User: The target is an MmcQ/YjbR family DNA-binding protein, and the binder is a nanobody.

Target: MDRKELEEFIQTAYETEPDRPWAKYPDYLVFRHRKNKKWFALLMNVPANKLGLQGEEGLDIVNLKCDPVLVSSLCREPGFFPAYHMSKTKWISVALDGTVPEDQIRMLLDMSFEATREKNRH

Starting design: QVQLQESGGGLVQPGGSLRLSCAASGFTISDSIMSWVRQAPGEGREWVSSIMTGSGRTFYAKSVKGRFTIARDNVKNTLYLLMDSLKSDDTAVYYCAKLAGTSAGGGSSWGQGTQVTVSS

Folding the sequences together gives this model.
């Protein structure tokens, strides 16, 4: 799954539009809940060496809110990194270069969306 | 208080089947994202499967997809992992995990684990 496919999927599946909160970084996109405005996905392009890879070419990533146990487990696999610019214990960076299976990206996206959704009273 | 207790592990031959159970108390399992995670000797923890809140969409690691089935019984407040076509690579301690959900608001909780050993 590449970045453009992910952007279209998020807009359709969660019925939301991206924000660009940083004028200096117009290609950084934030997806947030309509109701509580919390972020559930942040799309960036970062130099590969900032993720511990070789080279300086940009890599498209998505940051997703993720349970700390899953962060530690998934970061042992290719295409998963400790979050860039966010809490490394509560967020994970996922490569959008085809390394990570699409099913895993969708799972993590659903988890992030649910973890940031407004709490319902019962 | 949240408690999770795994059971159903054991010794099986390659190609065999097991059903793991996770009895939950202190919360309603359909209100949380529930997962199975495993750890082989000398390895890190590996995510196996998850079931989402509500309607219960399911997700699987590539290494187990088509062989394992996650399910929950909301009446018994119990999570299951049905494991078929077991391989030696499936040998691990299997943990049930409660992850943050929309209505719970709490942190993660883990069980003590149940040992699965696949050996000829």
């Amino acid at each position: 799954m590449d970045r453009k496919e992910l952007e279209e999927f998020i807009q359709t599946a969660y019925e939301t539009e991206p924000d660009r909160p940083w004028a200096k970084y117009p290609d950084y996109l934030v997806f947030r809940h309509r109701k509580n405005k919390k972020w559930f996905a942040l799309l960036m392009n970062v130099p590969a060496n900032k993720l511990g890879l070789q080279g300086e070419e940009g890599l498209d990533i998505v940051n997703l809110k993720c349970d700390p146990v899953l962060v530690s487990s998934l970061c042992r696999e290719p295409g998963f990194f400790p979050a860039y610019h966010m809490s490394k214990t509560k967020w994970i960076s996922v490569a959008l270069d085809g390394t990570v299976p699409e099913d895993q990206i969708r799972m993590l996206l659903d988890m992030s969306f649910e973890a940031t959704r407004e709490k319902n009273r019962h | 208080q949240v408690q999770l207790q795994e059971s159903g592990g054991g010794l099986v031959q390659p190609g065999g089947s097991l059903r793991l159970s996770c009895a939950a108390s202190g919360f309603t399992i359909s209100d949380s994202i529930m997962s199975w995670v495993r750890q082989a000797p000398g390895e890190g923890r590996e995510w196996v499967s998850s079931i989402m809140t509500g309607s219960g969409r399911t997700f699987y690691a590539k290494s187990v997809k088509g062989r394992f089935t996650i399910a929950r019984d909301n009446v018994k407040n119990t999570l299951y992992l049905l494991m078929d076509s077991l391989k030696s690579d499936d040998t691990a301690v299997y943990y049930c995990a409660k992850l943050a959900g929309t209505s719970a608001g709490g942190g993660s909780s883990w069980g003590q684990g149940t040992q699965v050993t696949v050996s000829s």

How does this design sit?

Expert: All structures and outcomes here are computed predictions, not measurements. Numbering is sequential along each chain, without an antibody scheme.

The nanobody covers a largely helical surface. Its framework Trp47 rests against target Leu70 and Met107 and makes a backbone hydrogen bond with Ser73, while framework Trp110 meets target Val69. From the CDRs, Ile33, Met52, Phe59 and Leu99 contact target Met111, Asp110, Met107 and Asp67, respectively. Binder Arg57 and Lys65 form salt bridges with target Asp110 and Asp103, and binder Ser108 hydrogen-bonds to target Asp67.

User: What do Ser50→Arg, Leu99→Phe and Ser103→Thr do to the nanobody?

Expert: Together they make a poorer predicted binder. Originally, CDR2's Ser50 grazes target Met107 and Met111, while in CDR3 Leu99 meets target Asp67 and Ser103 has no steady partner. The variant cannot be placed reliably. Arginine may suit those methionines badly, but its effect is not isolated.

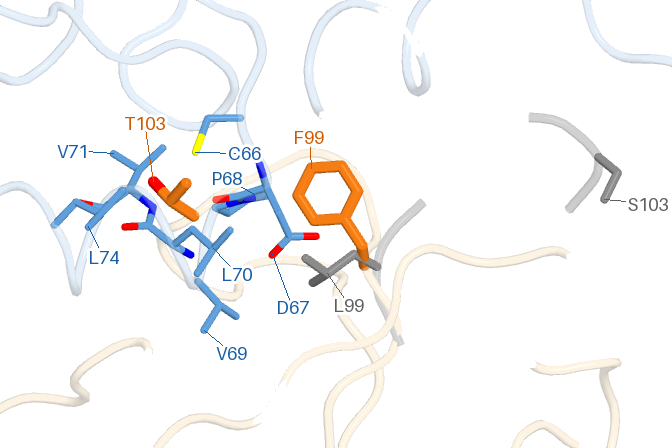
Leu99→Phe and Ser103→Thr are overlaid on the earlier pose, with old side chains gray, new ones orange and target residues, including Asp67 and Val69, blue. In every panel, a dashed line is a polar contact in that particular model; a bond that most other predictions lack is treated as absent in the text.

User: What about Thr102→Gly?

Expert: This is a predicted gain and becomes the working design. In CDR3, threonine brushes target Arg117 and Lys119, whereas glycine brushes Glu114 and Lys119. Elsewhere, binder Arg45 gains a hydrogen bond to target Ser72, Leu99 reaches target Val69, and Ala100 makes a backbone hydrogen bond to target Asp67. Removing a branched side chain may let the loop settle.

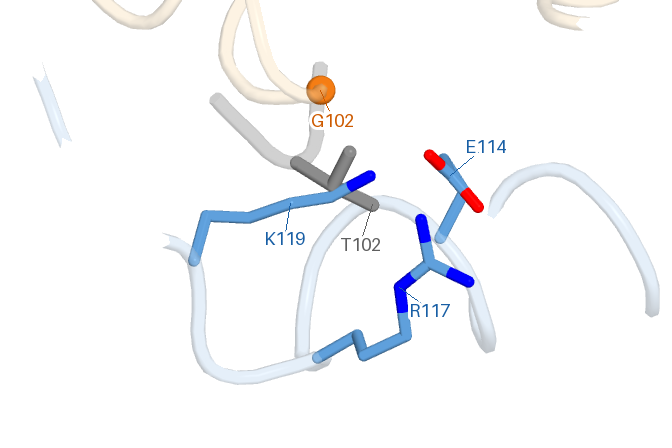
Thr102→Gly is shown with target Glu114, Arg117 and Lys119.

User: And Ser50→Trp, Arg57→Asn and Ala100→Arg?

Expert: They bring a large predicted loss, with no dependable pose. Tryptophan could crowd the target methionines near Ser50, asparagine cannot keep Arg57's salt bridge, and arginine might disturb Ala100's backbone bond to target Asp67. Any of these could contribute.

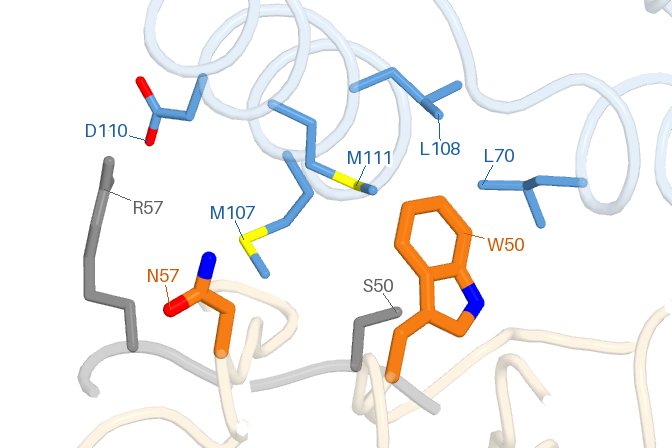
Ser50→Trp and Arg57→Asn appear with target Met107, Asp110 and Met111.

User: How does Gly105→Ala fare?

Expert: Predicted binding is essentially unchanged. Neither residue at this CDR3 position steadily touches the target, so the added methyl group seems to matter little. The working design keeps glycine.

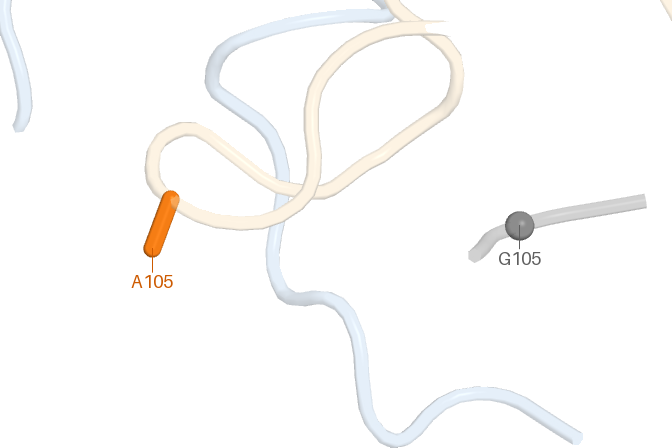
Gly105→Ala is shown with the old binder overlaid on the new pose and no target residue nearby.

User: What happens with Arg57→Asn, Leu99→Asp and Gly102→Tyr?

Expert: The variant is expected to be a weaker binder, and its placement is uncertain. In the working design, Leu99 lies against target Asp67, Val69, Leu70 and Met111, so aspartate would put negative charge beside an acid and a hydrophobic patch. The trial also removes Arg57's charge and adds bulk near target Glu114, leaving the cause unresolved.

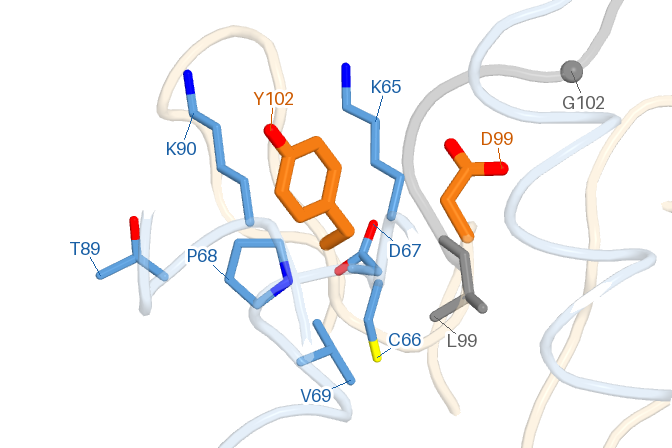
Gly102→Tyr and Leu99→Asp are overlaid on the earlier pose near target Asp67, Val69 and Lys90.

User: What does Ile33→Arg do alone?

Expert: It is predicted to bind far more weakly. CDR1's Ile33 makes a hydrophobic contact with target Met111, and no clear pose emerges with arginine. A long, charged side chain probably fits that spot poorly.

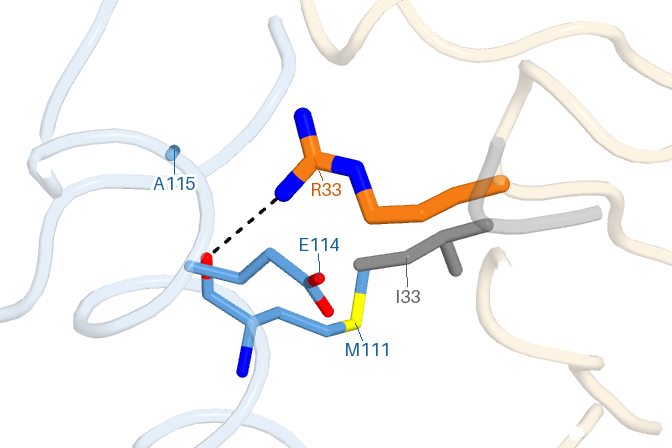
Ile33→Arg is shown with target Met111, Glu114 and Ala115.

User: And Phe59→Leu?

Expert: Predicted binding stays about level, so Phe59 remains. In CDR2, leucine keeps the contact with target Met107 and adds Gln104. The pose shifts, bringing gains that include a backbone bond from binder Gly102 to target Glu114, and losses that include binder Arg45's hydrogen bond and binder Lys65's salt bridge. These may offset each other.

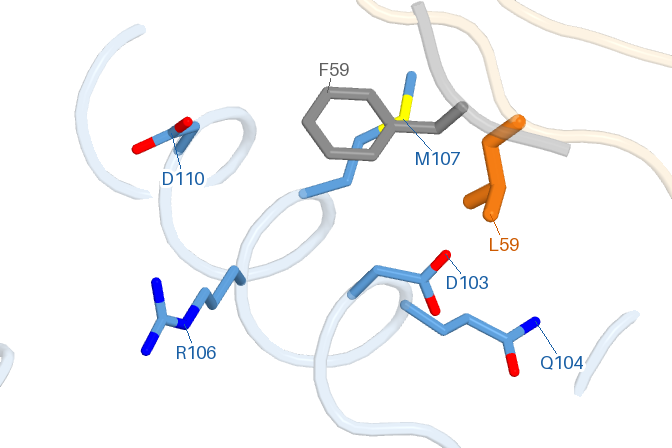
Phe59→Leu appears with target Asp103, Gln104 and Met107.

User: How about Ser35→Ile, Met52→Tyr and Arg57→Lys?

Expert: That is a much poorer predicted binder, without a trustworthy pose. CDR1's Ser35 skims target Leu70, and CDR2's Met52 lies against target Asp110 and Met111, so bulkier replacements may not fit. Lysine keeps Arg57's charge but might reach target Asp110 differently. The effects cannot be separated here.

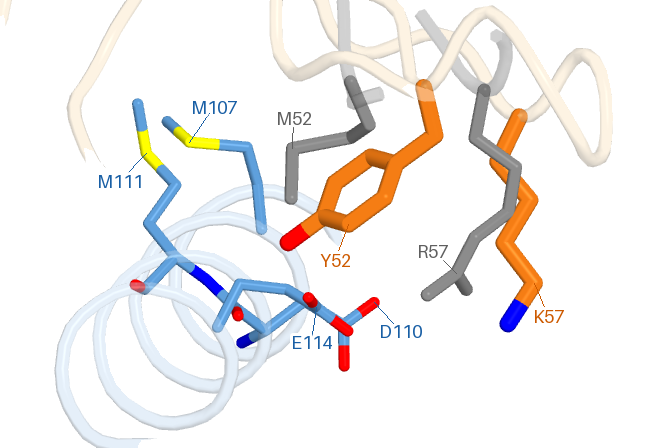
Met52→Tyr and Arg57→Lys are shown with target Asp110, Met111 and Glu114.

User: What about Ser35→Asp?

Expert: The predicted loss is large. Serine only lightly contacts target Leu70, and the variant has no reliable placement. Burying a charge beside leucine is probably costly, and this position may have little spare room.

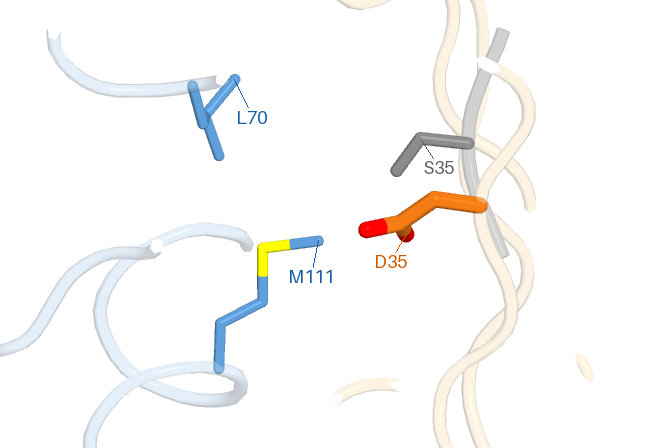
Ser35→Asp appears with target Leu70 and Met111.

User: And Ser50→Gly?

Expert: It is predicted to bind more weakly, and its pose is unresolved. Serine's faint contacts with target Met107 and Met111 do not explain this. Glycine may loosen the local backbone, and the larger replacements tried earlier may have different problems.

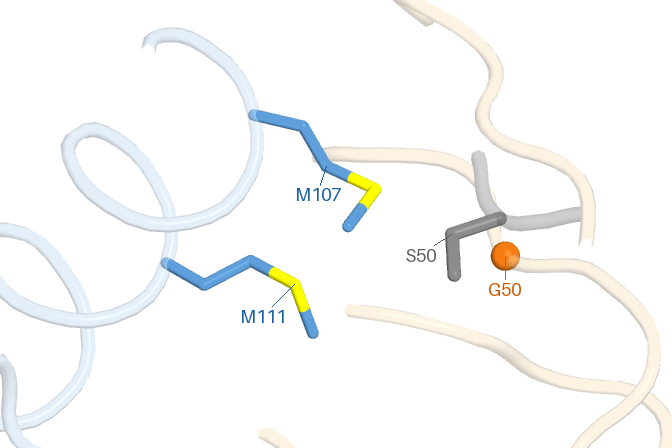
Ser50→Gly is shown with target Met107 and Met111.

User: What does Ser108→Lys change?

Expert: Predicted binding hardly moves, and serine stays. Lysine gives up this CDR3 position's hydrogen bond to target Asp67 and finds no steady partner. As the pose shifts, binder Met52 reaches target Glu114, while binder Arg45 and Ala100 lose their hydrogen bonds. Those bonds appear dispensable.

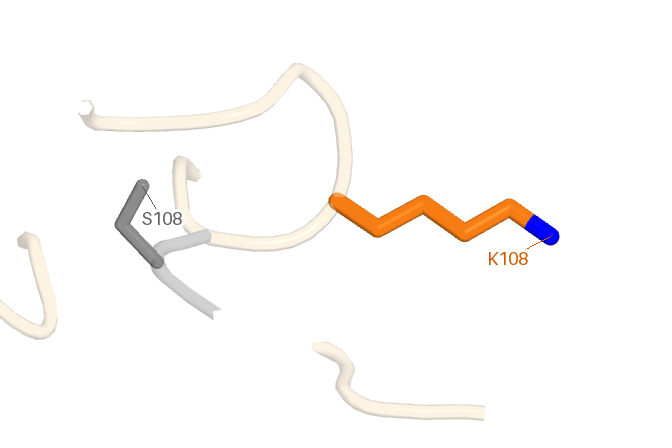
Ser108→Lys is shown with the old binder overlaid on the new pose and no target residue in range.

User: How does Leu99→Arg fare?

Expert: It is expected to be a far weaker binder. Arginine could in principle pair with target Asp67, but no convincing pose forms. Leucine also touches target Val69, Leu70 and Met111, which suggests that this site prefers a nonpolar side chain.

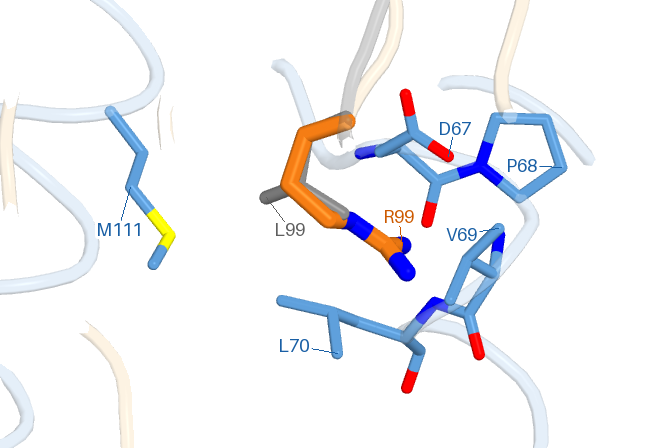
Leu99→Arg is overlaid on the earlier pose beside target Asp67, Val69, Leu70 and Met111.

User: What about Ser32→His, Ile33→Val and Leu99→Phe?

Expert: They give a large predicted gain, and all enter the working design. In CDR1, position 32 has no steady contact before or after, and Val33 keeps the contact with target Met111. Phe99 rests against only Asp67 among leucine's former target partners. Framework Val37 and Arg45 now meet target Val69, while binder Arg57's salt bridge and the Arg45 and Ala100 hydrogen bonds disappear.

Closer framework packing may outweigh those losses. No single substitution earns the credit, and Phe99 also appears in the first trial's losing combination.

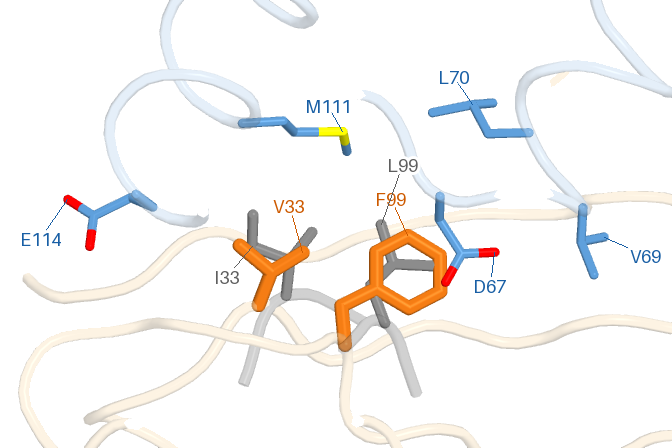
Leu99→Phe and Ile33→Val appear with target Asp67, Val69, Met111 and Glu114.

User: And Gly102→Leu?

Expert: This makes a far poorer predicted binder. The working design's Gly102 forms a backbone-to-backbone hydrogen bond with target Glu114, whereas leucine holds no steady contact. As with threonine, a side chain here probably hinders the loop's close approach.

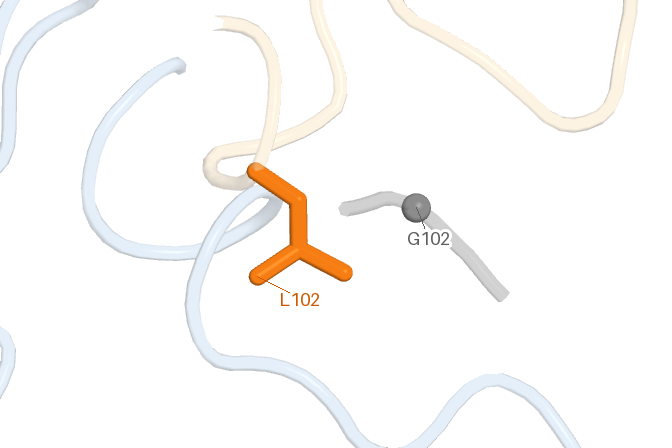
Gly102→Leu is shown with the old binder overlaid on the new pose and no target residue nearby.

User: What do Thr53→Asn, Ser103→Arg and Ala104→Tyr do?

Expert: The result is a predicted loss. CDR2's Thr53 grazes target Glu114, while CDR3's Ser103 and Ala104 skim the target loop around Lys119. None of the replacements keeps a steady contact, and binder Met52 trades target Met111 for Met107. The added bulk may hold the loops away.

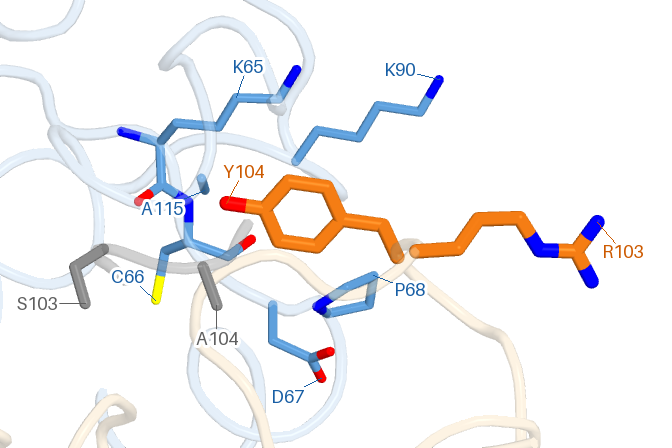
Ser103→Arg and Ala104→Tyr appear near target Asp67, Lys90 and Ala115, with the old binder overlaid on the new pose.

User: How about Ala104→Gly?

Expert: It is predicted to bind more tightly and is carried forward. Both residues merely brush target Lys119, but binder Thr53 gains a hydrogen bond to target Glu114, and binder Ser103 pairs backbones with target Asn120. Glycine's flexibility plausibly helps CDR3 align.

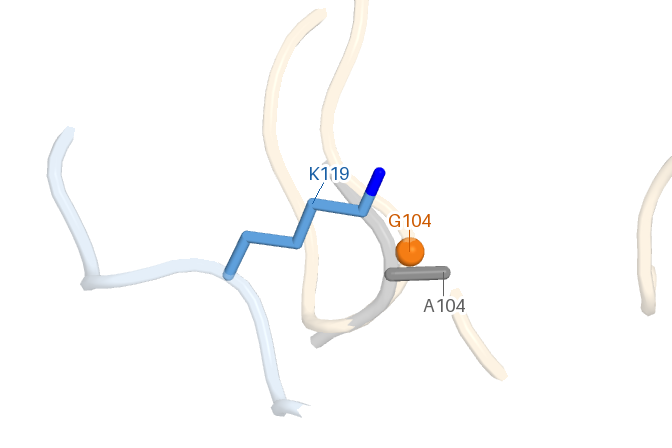
Ala104→Gly is shown with target Lys119.

User: Which design is best overall?

Expert: The one carrying Ser32→His, Ile33→Val, Leu99→Phe, Thr102→Gly and Ala104→Gly is a far better predicted binder than the start, with a confidently modelled interface.

Final design: QVQLQESGGGLVQPGGSLRLSCAASGFTISDHVMSWVRQAPGEGREWVSSIMTGSGRTFYAKSVKGRFTIARDNVKNTLYLLMDSLKSDDTAVYYCAKFAGGSGGGGSSWGQGTQVTVSS

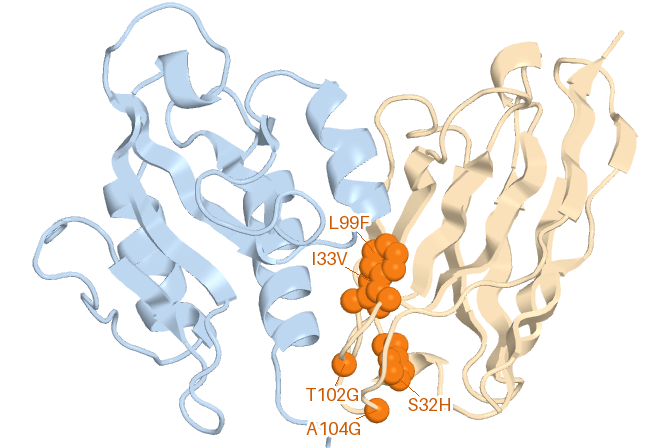
The whole complex shows the target in pale blue and the binder in pale orange, with side chains that differ from the start as orange spheres.

User: What does this target want from a binder?

Expert: The predictions favor nonpolar packing over its helices. Binder Val37, Arg45 and Trp110 gather around target Val69, while binder Trp47, Phe59 and Met52 cover target Leu70, Met107 and Met111. Hydrophobic residues also suit binder positions 33 and 99, where valine and phenylalanine end up against target Glu114 and Asp67.

They also favor glycine at binder positions 102 and 104, which seems to let CDR3 make backbone bonds with target Glu114 and Asn120, supported by binder Thr53's hydrogen bond. Serine remains the preferred choice at binder positions 35 and 50.

On the binder, the predictions argue against arginine at 33 or 99, aspartate at 35, glycine at 50 and bulk at 102. Close fit appears to matter more here than preserving every salt bridge.